# An antibody Fv against a Thermococcus AsnC/Lrp protein

A lysine on one of the target's helices sits at the centre of this site, where both antibody chains meet it. The target is a Thermococcus protein containing the ligand-binding domain of AsnC/Lrp transcription regulators.

Target sequence: MKSILLIRGFRGCEKFIDYYLKIHSFPKEIFLVEGEYNIIAEIEYEDYESFKKLVSELCKLHEVSKITILNVKNLS

Starting Fv: VH: EVQLQESGPGLAKPSQTLSLTCSVTGSSITSDYWNWIRKFPGNKLEYMGYISSRGSAYYNPSLKSQISITRDTSKNHYYLQLNSVTTEDTATYYCAREIITQMSFDVWGTGTTVTVSS VL: DIVLTQSPASLPVSLGQRATISCRASKSVTQFGTSFLHWYQQKPGQPPKPLIYLASKLASGVPARFSGSGSGTDFTLNIHPVEEEDAATYYCQHSFSAPETFGGGTKLEIK

Here is the predicted structure of the unmutated complex.
């Protein structure tokens, strides 16, 4: 399963997001972007409950103001 | 075997721009977080900022209008620039690596002392 | 900014005794059961050396006579038994939120 997180954060949020992605051992790609959001994270996971826990923790960070989740459709 | 070494002028005059280099060996600066910390004559430590593995900089808000942190990945160096220095910027400057899973500074340079005086 | 207050500022200790150094944070530095509080040792003419990370985990190569404990706002570094090479200044530091800050230091002196 793959989801894309669109993250709006304050300055310095990159390091905290990196920490939580690393400790959860998710396969990940982080992109710094310009616009309404400033970070995009690509997350692959096998366990939806672990993914929900990660997102819940990221949402509670002081440096994060908004997270939008895009679930990748499995199309062939 | 990761080693960091600061280099800089030793002396600066008020209102000048201070420029320091951190030379890194044994690890690529395109991984982990690369920090600047300074120690004042009263033995107080101040966190200054970092450059990330992706080249994004963060600055302590107390220094925001003065500080710039940049890098040269081909030389494996990162830099501190501090504008409009005063005698209050007299300190020993350290560069330090931060391992993200520990969120702490695991390797420090030897430090370079900069004195700002007329 | 989170202020870290260390006590005592100076700590004379005899060889073989226990040294206890306190670090108090102005706000909790604990989230999801993890405390983002770290300890460093600095000897004169040397850079700081990592001792303890995440409140209680020993850094690589650090002897077991060093230990860290605490959570929330109150943290402790313990050294037992104190040895001659432990004479240094000890700093706490948090990485809970930006900007990171350091405590004022505790100078351990051997008597």
């Amino acid at each position: 399963m793959k989801s894309i997180l669109l993250i709006r954060g304050f300055r310095g949020c990159e390091k905290f997001i990196d920490y939580y992605l690393k400790i959860h051992s998710f396969p990940k790609e982080i992109f710094l972007v310009e616009g309404e959001y400033n970070i995009i994270a690509e997350i692959e996971y096998e366990d939806y409950e672990s993914f929900k826990k990660l997102v819940s923790e990221l949402c509670k960070l002081h440096e994060v103001s908004k997270i939008t989740i895009l679930n990748v459709k499995n199309l062939s | 075997e990761v080693q960091l070494q600061e280099s800089g002028p030793g002396l600066a005059k008020p209102s000048q721009t201070l420029s320091l280099t951190c030379s890194v060996t044994g690890s690529s600066i395109t991984s982990d977080y690369w920090n600047w910390i300074r120690k004042f004559p009263g033995n107080k430590l101040e966190y200054m900022g970092y450059i990330s593995s992706r080249g994004s900089a963060y600055y302590n808000p107390s220094l925001k209008s003065q500080i710039s942190i940049t890098r040269d990945t081909s030389k494996n160096h990162y830099y501190l620039q501090l504008n409009s220095v005063t005698t209050e910027d007299t300190a020993t400057y350290y560069c330090a690596r931060e391992i993200i899973t520990q969120m702490s500074f695991d390797v420090w340079g030897t430090g370079t002392t900069v004195t700002v005086s007329s | 900014d989170i202020v870290l207050t260390q006590s005592p500022a100076s700590l004379p200790v005899s060889l073989g005794q226990r040294a206890t150094i306190s670090c108090r944070a102005s706000k909790s530095v604990t989230q999801f059961g993890t405390s983002f509080l770290h300890w460093y040792q600095q000897k004169p003419g040397q850079p700081p050396k990592p001792l303890i990370y995440l409140a209680s985990k020993l850094a690589s190569g650090v002897p077991a006579r060093f230990s860290g404990s605490g959570s929330g706002t109150d943290f402790t570094l313990n050294i037992h038994p104190v040895e001659e090479e432990d004479a240094a200044t000890y700093y706490c530091q948090h990485s809970f939120s930006a900007p990171e800050t350091f405590g004022g230091g505790t100078k351990l002196e051997i008597k």

All structures and binding outcomes here are computed predictions, with none measured. Numbering is sequential along each chain; antibody residues are marked heavy or light, and the rest are the target's.

That lysine, Lys15, forms salt bridges with heavy Glu98 and light Glu100. Nearby, heavy Arg54 pairs with Glu14 and Asp18, while CDR-H3 lies across Tyr19. Each candidate mutates the working design, initially this Fv.

## Heavy p.Tyr33Gly, p.Tyr58His and p.Glu98Asn

Heavy Tyr33 rests against Lys15 and hydrogen-bonds to Asp18, heavy Tyr58 covers Arg11 and Gly12, and heavy Glu98 pairs with Lys15. Replacing them gives a poorer predicted binder. The Fv docks differently, with heavy Asn98 against Tyr19 and Ile23, probably because the pocket around Lys15 is dismantled.

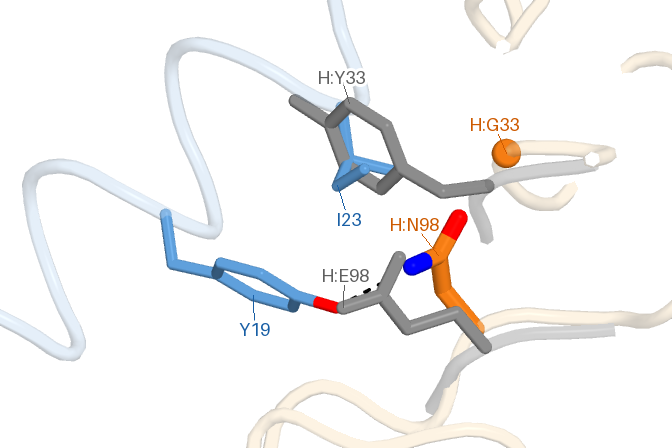
Heavy p.Glu98Asn and p.Tyr33Gly near Tyr19 and Ile23, with the old binder laid onto the new pose (old side chains gray, new orange, target blue). The close-ups each come from a single predicted structure, whose polar contacts are dashed; a bond that most other predictions lack is treated as absent in the text.

## Heavy p.Tyr33His and p.Ser52Tyr, light p.Glu100Trp

Heavy Tyr33 and Ser52 hydrogen-bond to Asp18 and Glu14 respectively, and light Glu100 pairs with Lys15. Predicted binding is greatly reduced. No reliable pose emerges, though two bulky rings could plausibly crowd this polar centre.

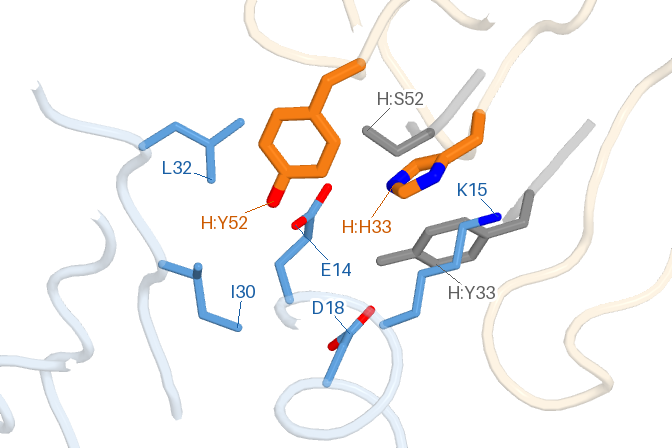
Heavy p.Tyr33His and p.Ser52Tyr with target Glu14, Lys15, Asp18, Ile30 and Leu32.

## Heavy p.Tyr33Phe and p.Ser56Val, light p.Glu100Arg

Heavy Tyr33 bonds to Asp18, heavy Ser56 grazes Glu14 and Leu32, and light Glu100 balances Lys15. This candidate is expected to be a much weaker binder. It cannot be placed confidently; I suspect the charge reversal beside Lys15.

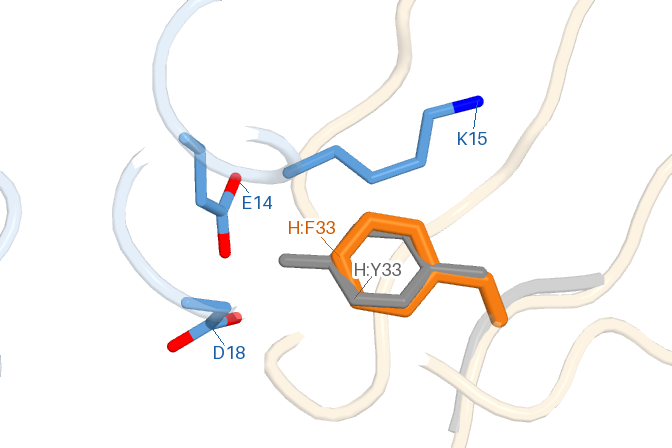
Heavy p.Tyr33Phe, laid onto the earlier pose, with target Glu14, Lys15 and Asp18.

## Heavy p.Ser56Asp, light p.Phe32Tyr and p.Ser95Glu

Heavy Ser56 lies near Glu14, light Phe32 rests on Tyr20, Glu57 and Lys60, and light Ser95 brushes Phe16. The mutations are predicted to weaken binding sharply. Light Tyr32 bonds to the Glu57 backbone and light Glu95 pairs with Lys15, but heavy Arg54 loses its salt bridges, which may outweigh those gains.

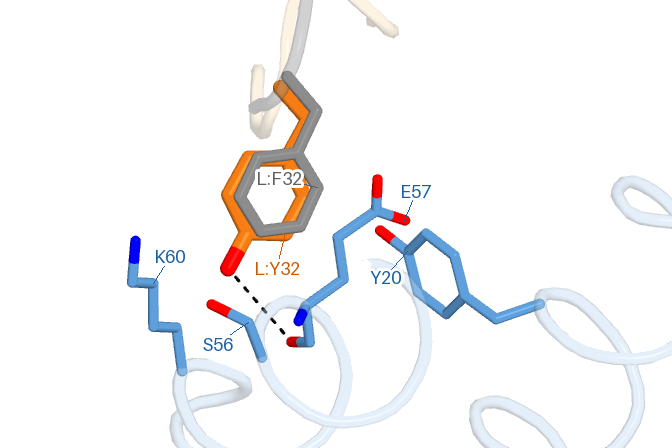
Light p.Phe32Tyr with target Tyr20, Glu57 and Lys60.

## Heavy p.Tyr50Trp and p.Tyr58Phe, light p.Phe96Ile

Heavy Tyr50 touches Lys15, heavy Tyr58 covers Arg11 and Gly12, and light Phe96 leans on His62. Predicted binding is improved, and this becomes the working design. Heavy Trp50 spans Gly12, Glu14 and Lys15, and heavy Ser56 gains a hydrogen bond to Glu14. Heavy Phe58 stays on Gly12 and light Ile96 only skims Phe16, so the broader indole is the likeliest contributor, though it is not tested alone.

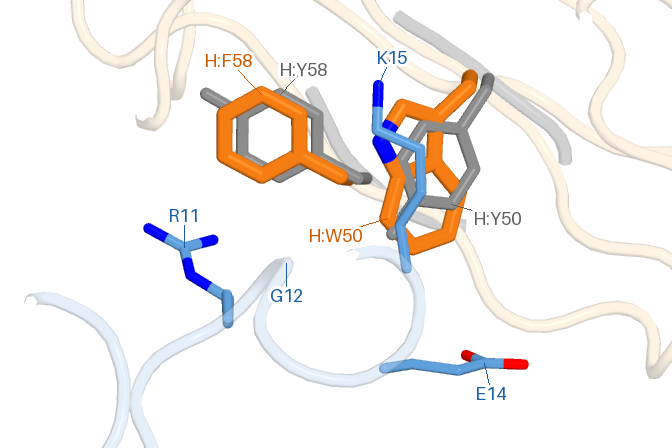
Heavy p.Tyr50Trp and p.Tyr58Phe with target Arg11, Gly12, Glu14 and Lys15.

## Light p.Ile96Ala, p.Ser97Arg and p.Pro99Arg

Light Ile96 skims Phe16, light Ser97 brushes Phe16, His62 and Glu63, and light Pro99 has no lasting contact. The result is a better predicted binder, and all three mutations carry forward. Light Arg97 lies against His62 and hydrogen-bonds to it. That may explain the gain, since light Ala96 and Arg99 make little or no contact.

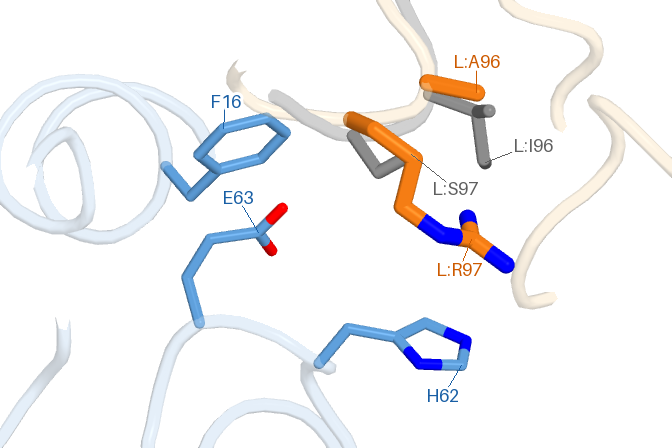
Light p.Ser97Arg and p.Ile96Ala with target Phe16, His62 and Glu63.

## Heavy p.Arg54Ser, light p.Ala96Phe and p.Arg97Ser

Heavy Arg54 bridges Glu14 and Asp18 while lying on Ile30 and Leu32; light Ala96 is peripheral, and light Arg97 holds His62. These changes are expected to reduce affinity greatly. Light Phe96 reaches His62, but both new serines make only glancing contact, and heavy Ser52 releases Glu14. Leaving the acidic patch without its cation is probably the main cost.

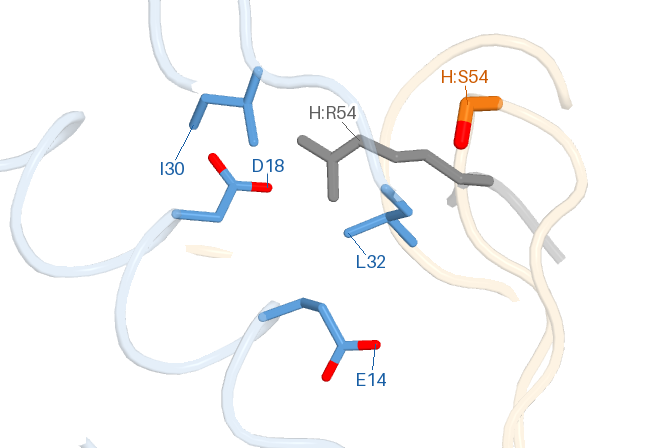
Heavy p.Arg54Ser with target Glu14, Asp18, Ile30 and Leu32.

## Heavy p.Tyr33Phe, p.Ser56Asp and p.Phe58Tyr

Heavy Tyr33 bonds to Asp18, heavy Ser56 bonds to Glu14, and heavy Phe58 covers Arg11 and Gly12. Predicted binding is essentially unchanged, so the working design stays. Heavy Phe33 contacts Glu14, Lys15 and Asp18, heavy Tyr58 keeps the same partners, and heavy Asp56 meets Leu32 despite the like charge of Glu14. Both hydrogen bonds seem dispensable while the rings remain.

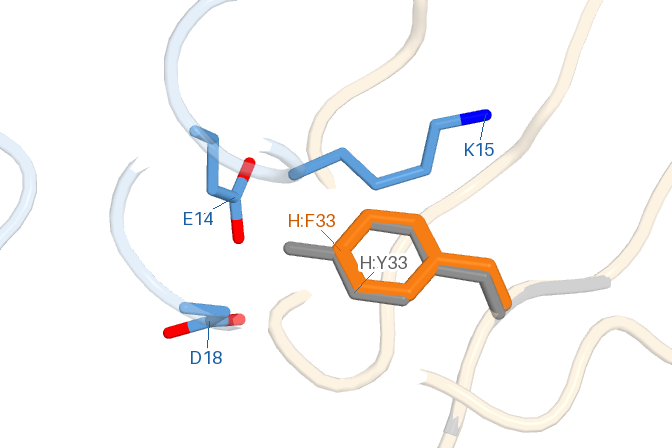
Heavy p.Tyr33Phe with target Glu14, Lys15 and Asp18.

## Heavy p.Trp50Tyr, light p.Phe32Leu and p.Arg97Ser

Heavy Trp50 spans Gly12, Glu14 and Lys15, light Phe32 sits on Tyr20, Glu57 and Lys60, and light Arg97 holds His62. The candidate is a poorer predicted binder. Light Leu32 keeps the ring's partners, but heavy Tyr50 reaches only Lys15 and light Ser97 lets go of His62, making those two the likelier causes.

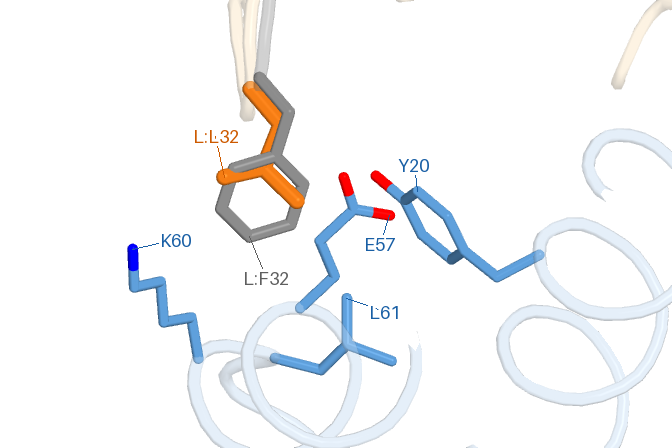
Light p.Phe32Leu with target Tyr20, Glu57, Lys60 and Leu61.

## Heavy p.Trp50Tyr, light p.Phe32Leu and p.Ala96Phe

The same rings, over Lys15 and Tyr20, now change alongside light Ala96, which grazes Phe16 and Glu63. Predicted binding is again reduced. Light Phe96 adds little, and as before heavy Ser56 loses Glu14 and heavy Phe58 loses Gly12. With light Arg97 retained, suspicion falls on losing the indole, although the leucine may contribute.

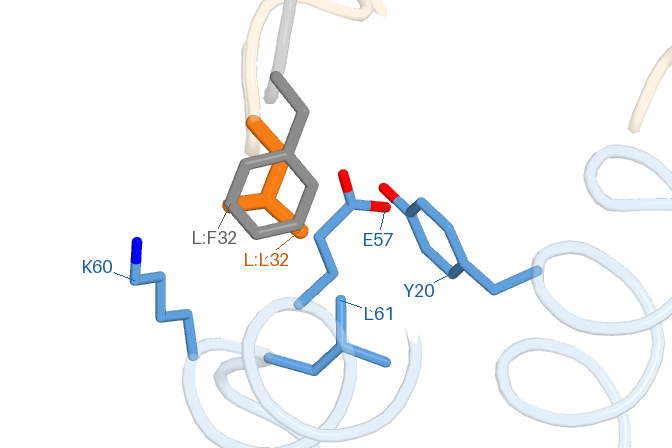
Light p.Phe32Leu beside target Tyr20, Glu57, Lys60 and Leu61.

## Heavy p.Ser52Gln and p.Thr101Met, light p.Phe36Tyr

Heavy Ser52 bonds to Glu14, heavy Thr101 touches Lys22, and light Phe36 meets Tyr19. A much weaker binder is expected. Heavy Met101 extends to Ile23 and light Tyr36 keeps Tyr19, but heavy Gln52 misses Glu14, and heavy Arg54 trades Glu14 for Glu29. Packing on Lys15 and Asp18 also thins, perhaps because the longer glutamine displaces CDR-H2.

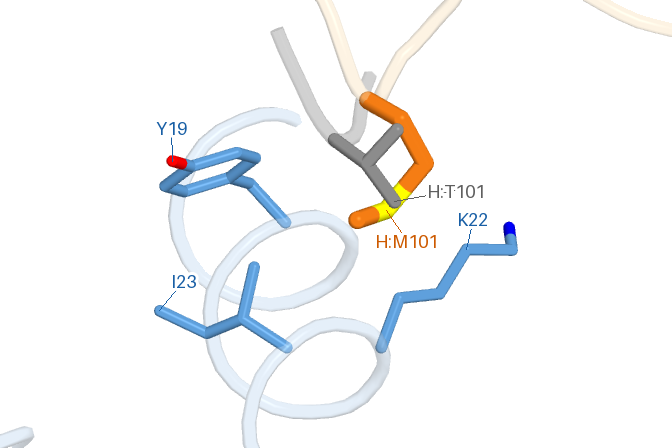
Heavy p.Thr101Met with target Tyr19, Lys22 and Ile23.

## Heavy p.Trp50Tyr, light p.Phe32Gly and p.Arg97Thr

Heavy Trp50 covers Gly12, Glu14 and Lys15, light Phe32 the Tyr20 patch, and light Arg97 His62. This set is predicted to weaken binding. Heavy Tyr50 retains only Lys15, light Gly32 makes no stable contact, and light Thr97 merely brushes His62. A new backbone bond from heavy Ala57 to Arg11 apparently cannot replace the lost packing.

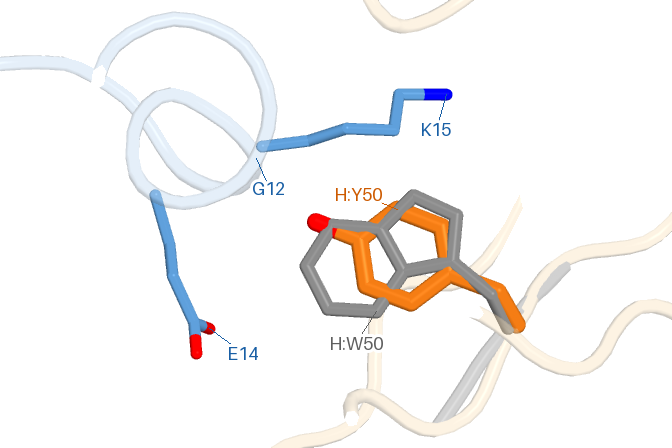
Heavy p.Trp50Tyr with target Gly12, Glu14 and Lys15.

## Heavy p.Tyr33Asn and p.Trp50Phe, light p.Phe32Arg

Heavy Tyr33 and Trp50 both press on Lys15, while light Phe32 meets Tyr20, Glu57 and Lys60. The mutations are expected to reduce affinity. Heavy Asn33 scarcely reaches Lys15, heavy Phe50 misses Glu14, and light Arg32 leaves Tyr20 and puts its charge near Lys60. Poorer packing and repulsion may both count.

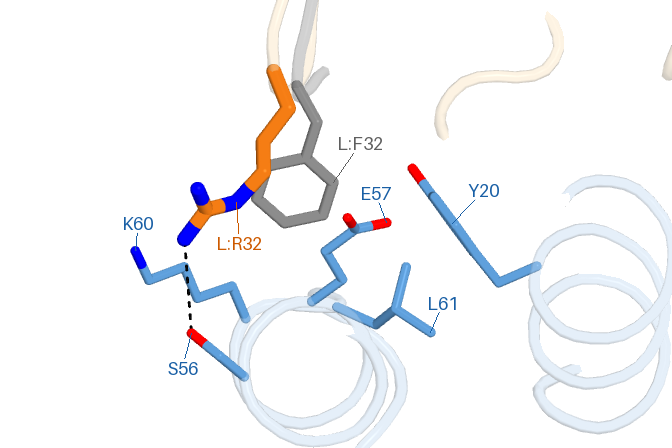
Light p.Phe32Arg with target Tyr20, Glu57 and Lys60.

## Heavy p.Tyr33Arg, p.Arg54Ser and p.Ser56Thr

All three old residues engage the acidic patch: heavy Tyr33 at Asp18, heavy Ser56 at Glu14, and heavy Arg54 at both. Predicted binding is severely reduced. Heavy Ser54 disengages, heavy Thr56 meets Leu32, and heavy Arg33 lies against Lys15, which loses its bridge to heavy Glu98. Evidently the relocated arginine is no substitute.

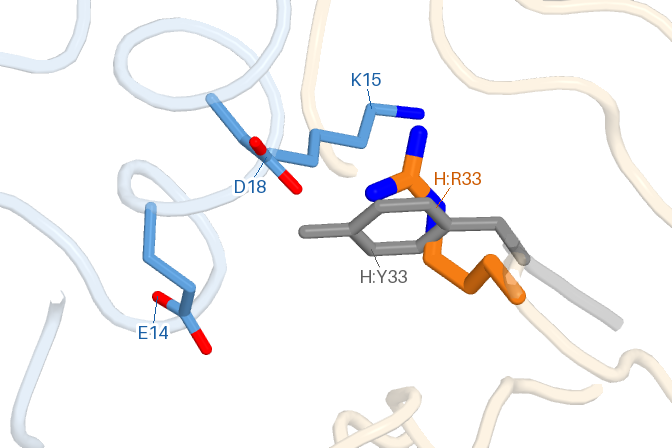
Heavy p.Tyr33Arg with target Glu14, Lys15 and Asp18.

## Heavy p.Arg54Lys and p.Thr101Val, light p.Glu100Tyr

Heavy Arg54 bridges Glu14 and Asp18, heavy Thr101 touches Lys22, and light Glu100 pairs with Lys15. This is a poorer predicted binder. Heavy Lys54 only grazes Ile30, heavy Val101 sits loosely, and light Tyr100 offers Lys15 a neutral hydrogen bond. Positive charge alone seems insufficient at heavy 54, perhaps because spanning both acids takes a broad guanidinium group.

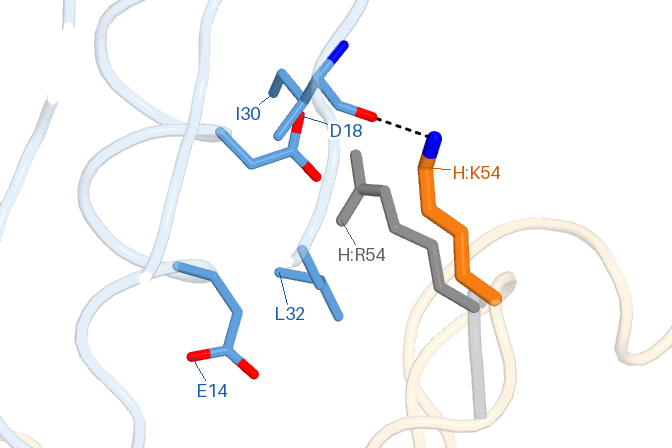
Heavy p.Arg54Lys with target Glu14, Asp18, Ile30 and Leu32.

## The resulting design and what the target favors

The best predicted binder is the sixth candidate, carrying heavy p.Tyr50Trp and p.Tyr58Phe with light p.Phe96Ala, p.Ser97Arg and p.Pro99Arg. Its interface is confidently modelled, and it is expected to bind more strongly than the start.

Final Fv: VH: EVQLQESGPGLAKPSQTLSLTCSVTGSSITSDYWNWIRKFPGNKLEYMGWISSRGSAFYNPSLKSQISITRDTSKNHYYLQLNSVTTEDTATYYCAREIITQMSFDVWGTGTTVTVSS VL: DIVLTQSPASLPVSLGQRATISCRASKSVTQFGTSFLHWYQQKPGQPPKPLIYLASKLASGVPARFSGSGSGTDFTLNIHPVEEEDAATYYCQHSARARETFGGGTKLEIK

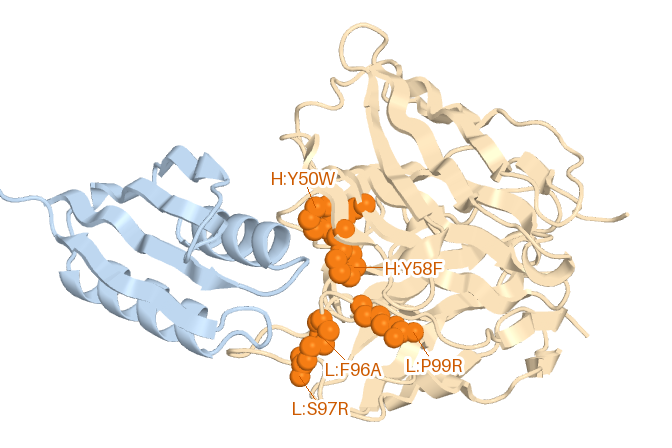
The final complex, target pale blue and binder pale orange, with side chains that differ from the start as orange spheres.

Because mutations come in groups, preferences at single positions are inferences. The predictions favor enclosing Lys15 with glutamates at heavy 98 and light 100, tyrosine or phenylalanine at heavy 33, and tryptophan at heavy 50. For Glu14 and Asp18 they favor arginine at heavy 54, supported by a small serine at heavy 52.

Further out, they favor phenylalanine at light 32 against Tyr20 and arginine at light 97 against His62. Heavy Ile100 and Met103, never varied, join light Phe36 in covering Tyr19. Heavy 58 accepts phenylalanine or tyrosine.

The predictions argue against positive charge beside Lys15 or Lys60, bulk at heavy 52, shrinking the central rings, and any new contact that costs heavy Arg54 its hold on the acidic pair.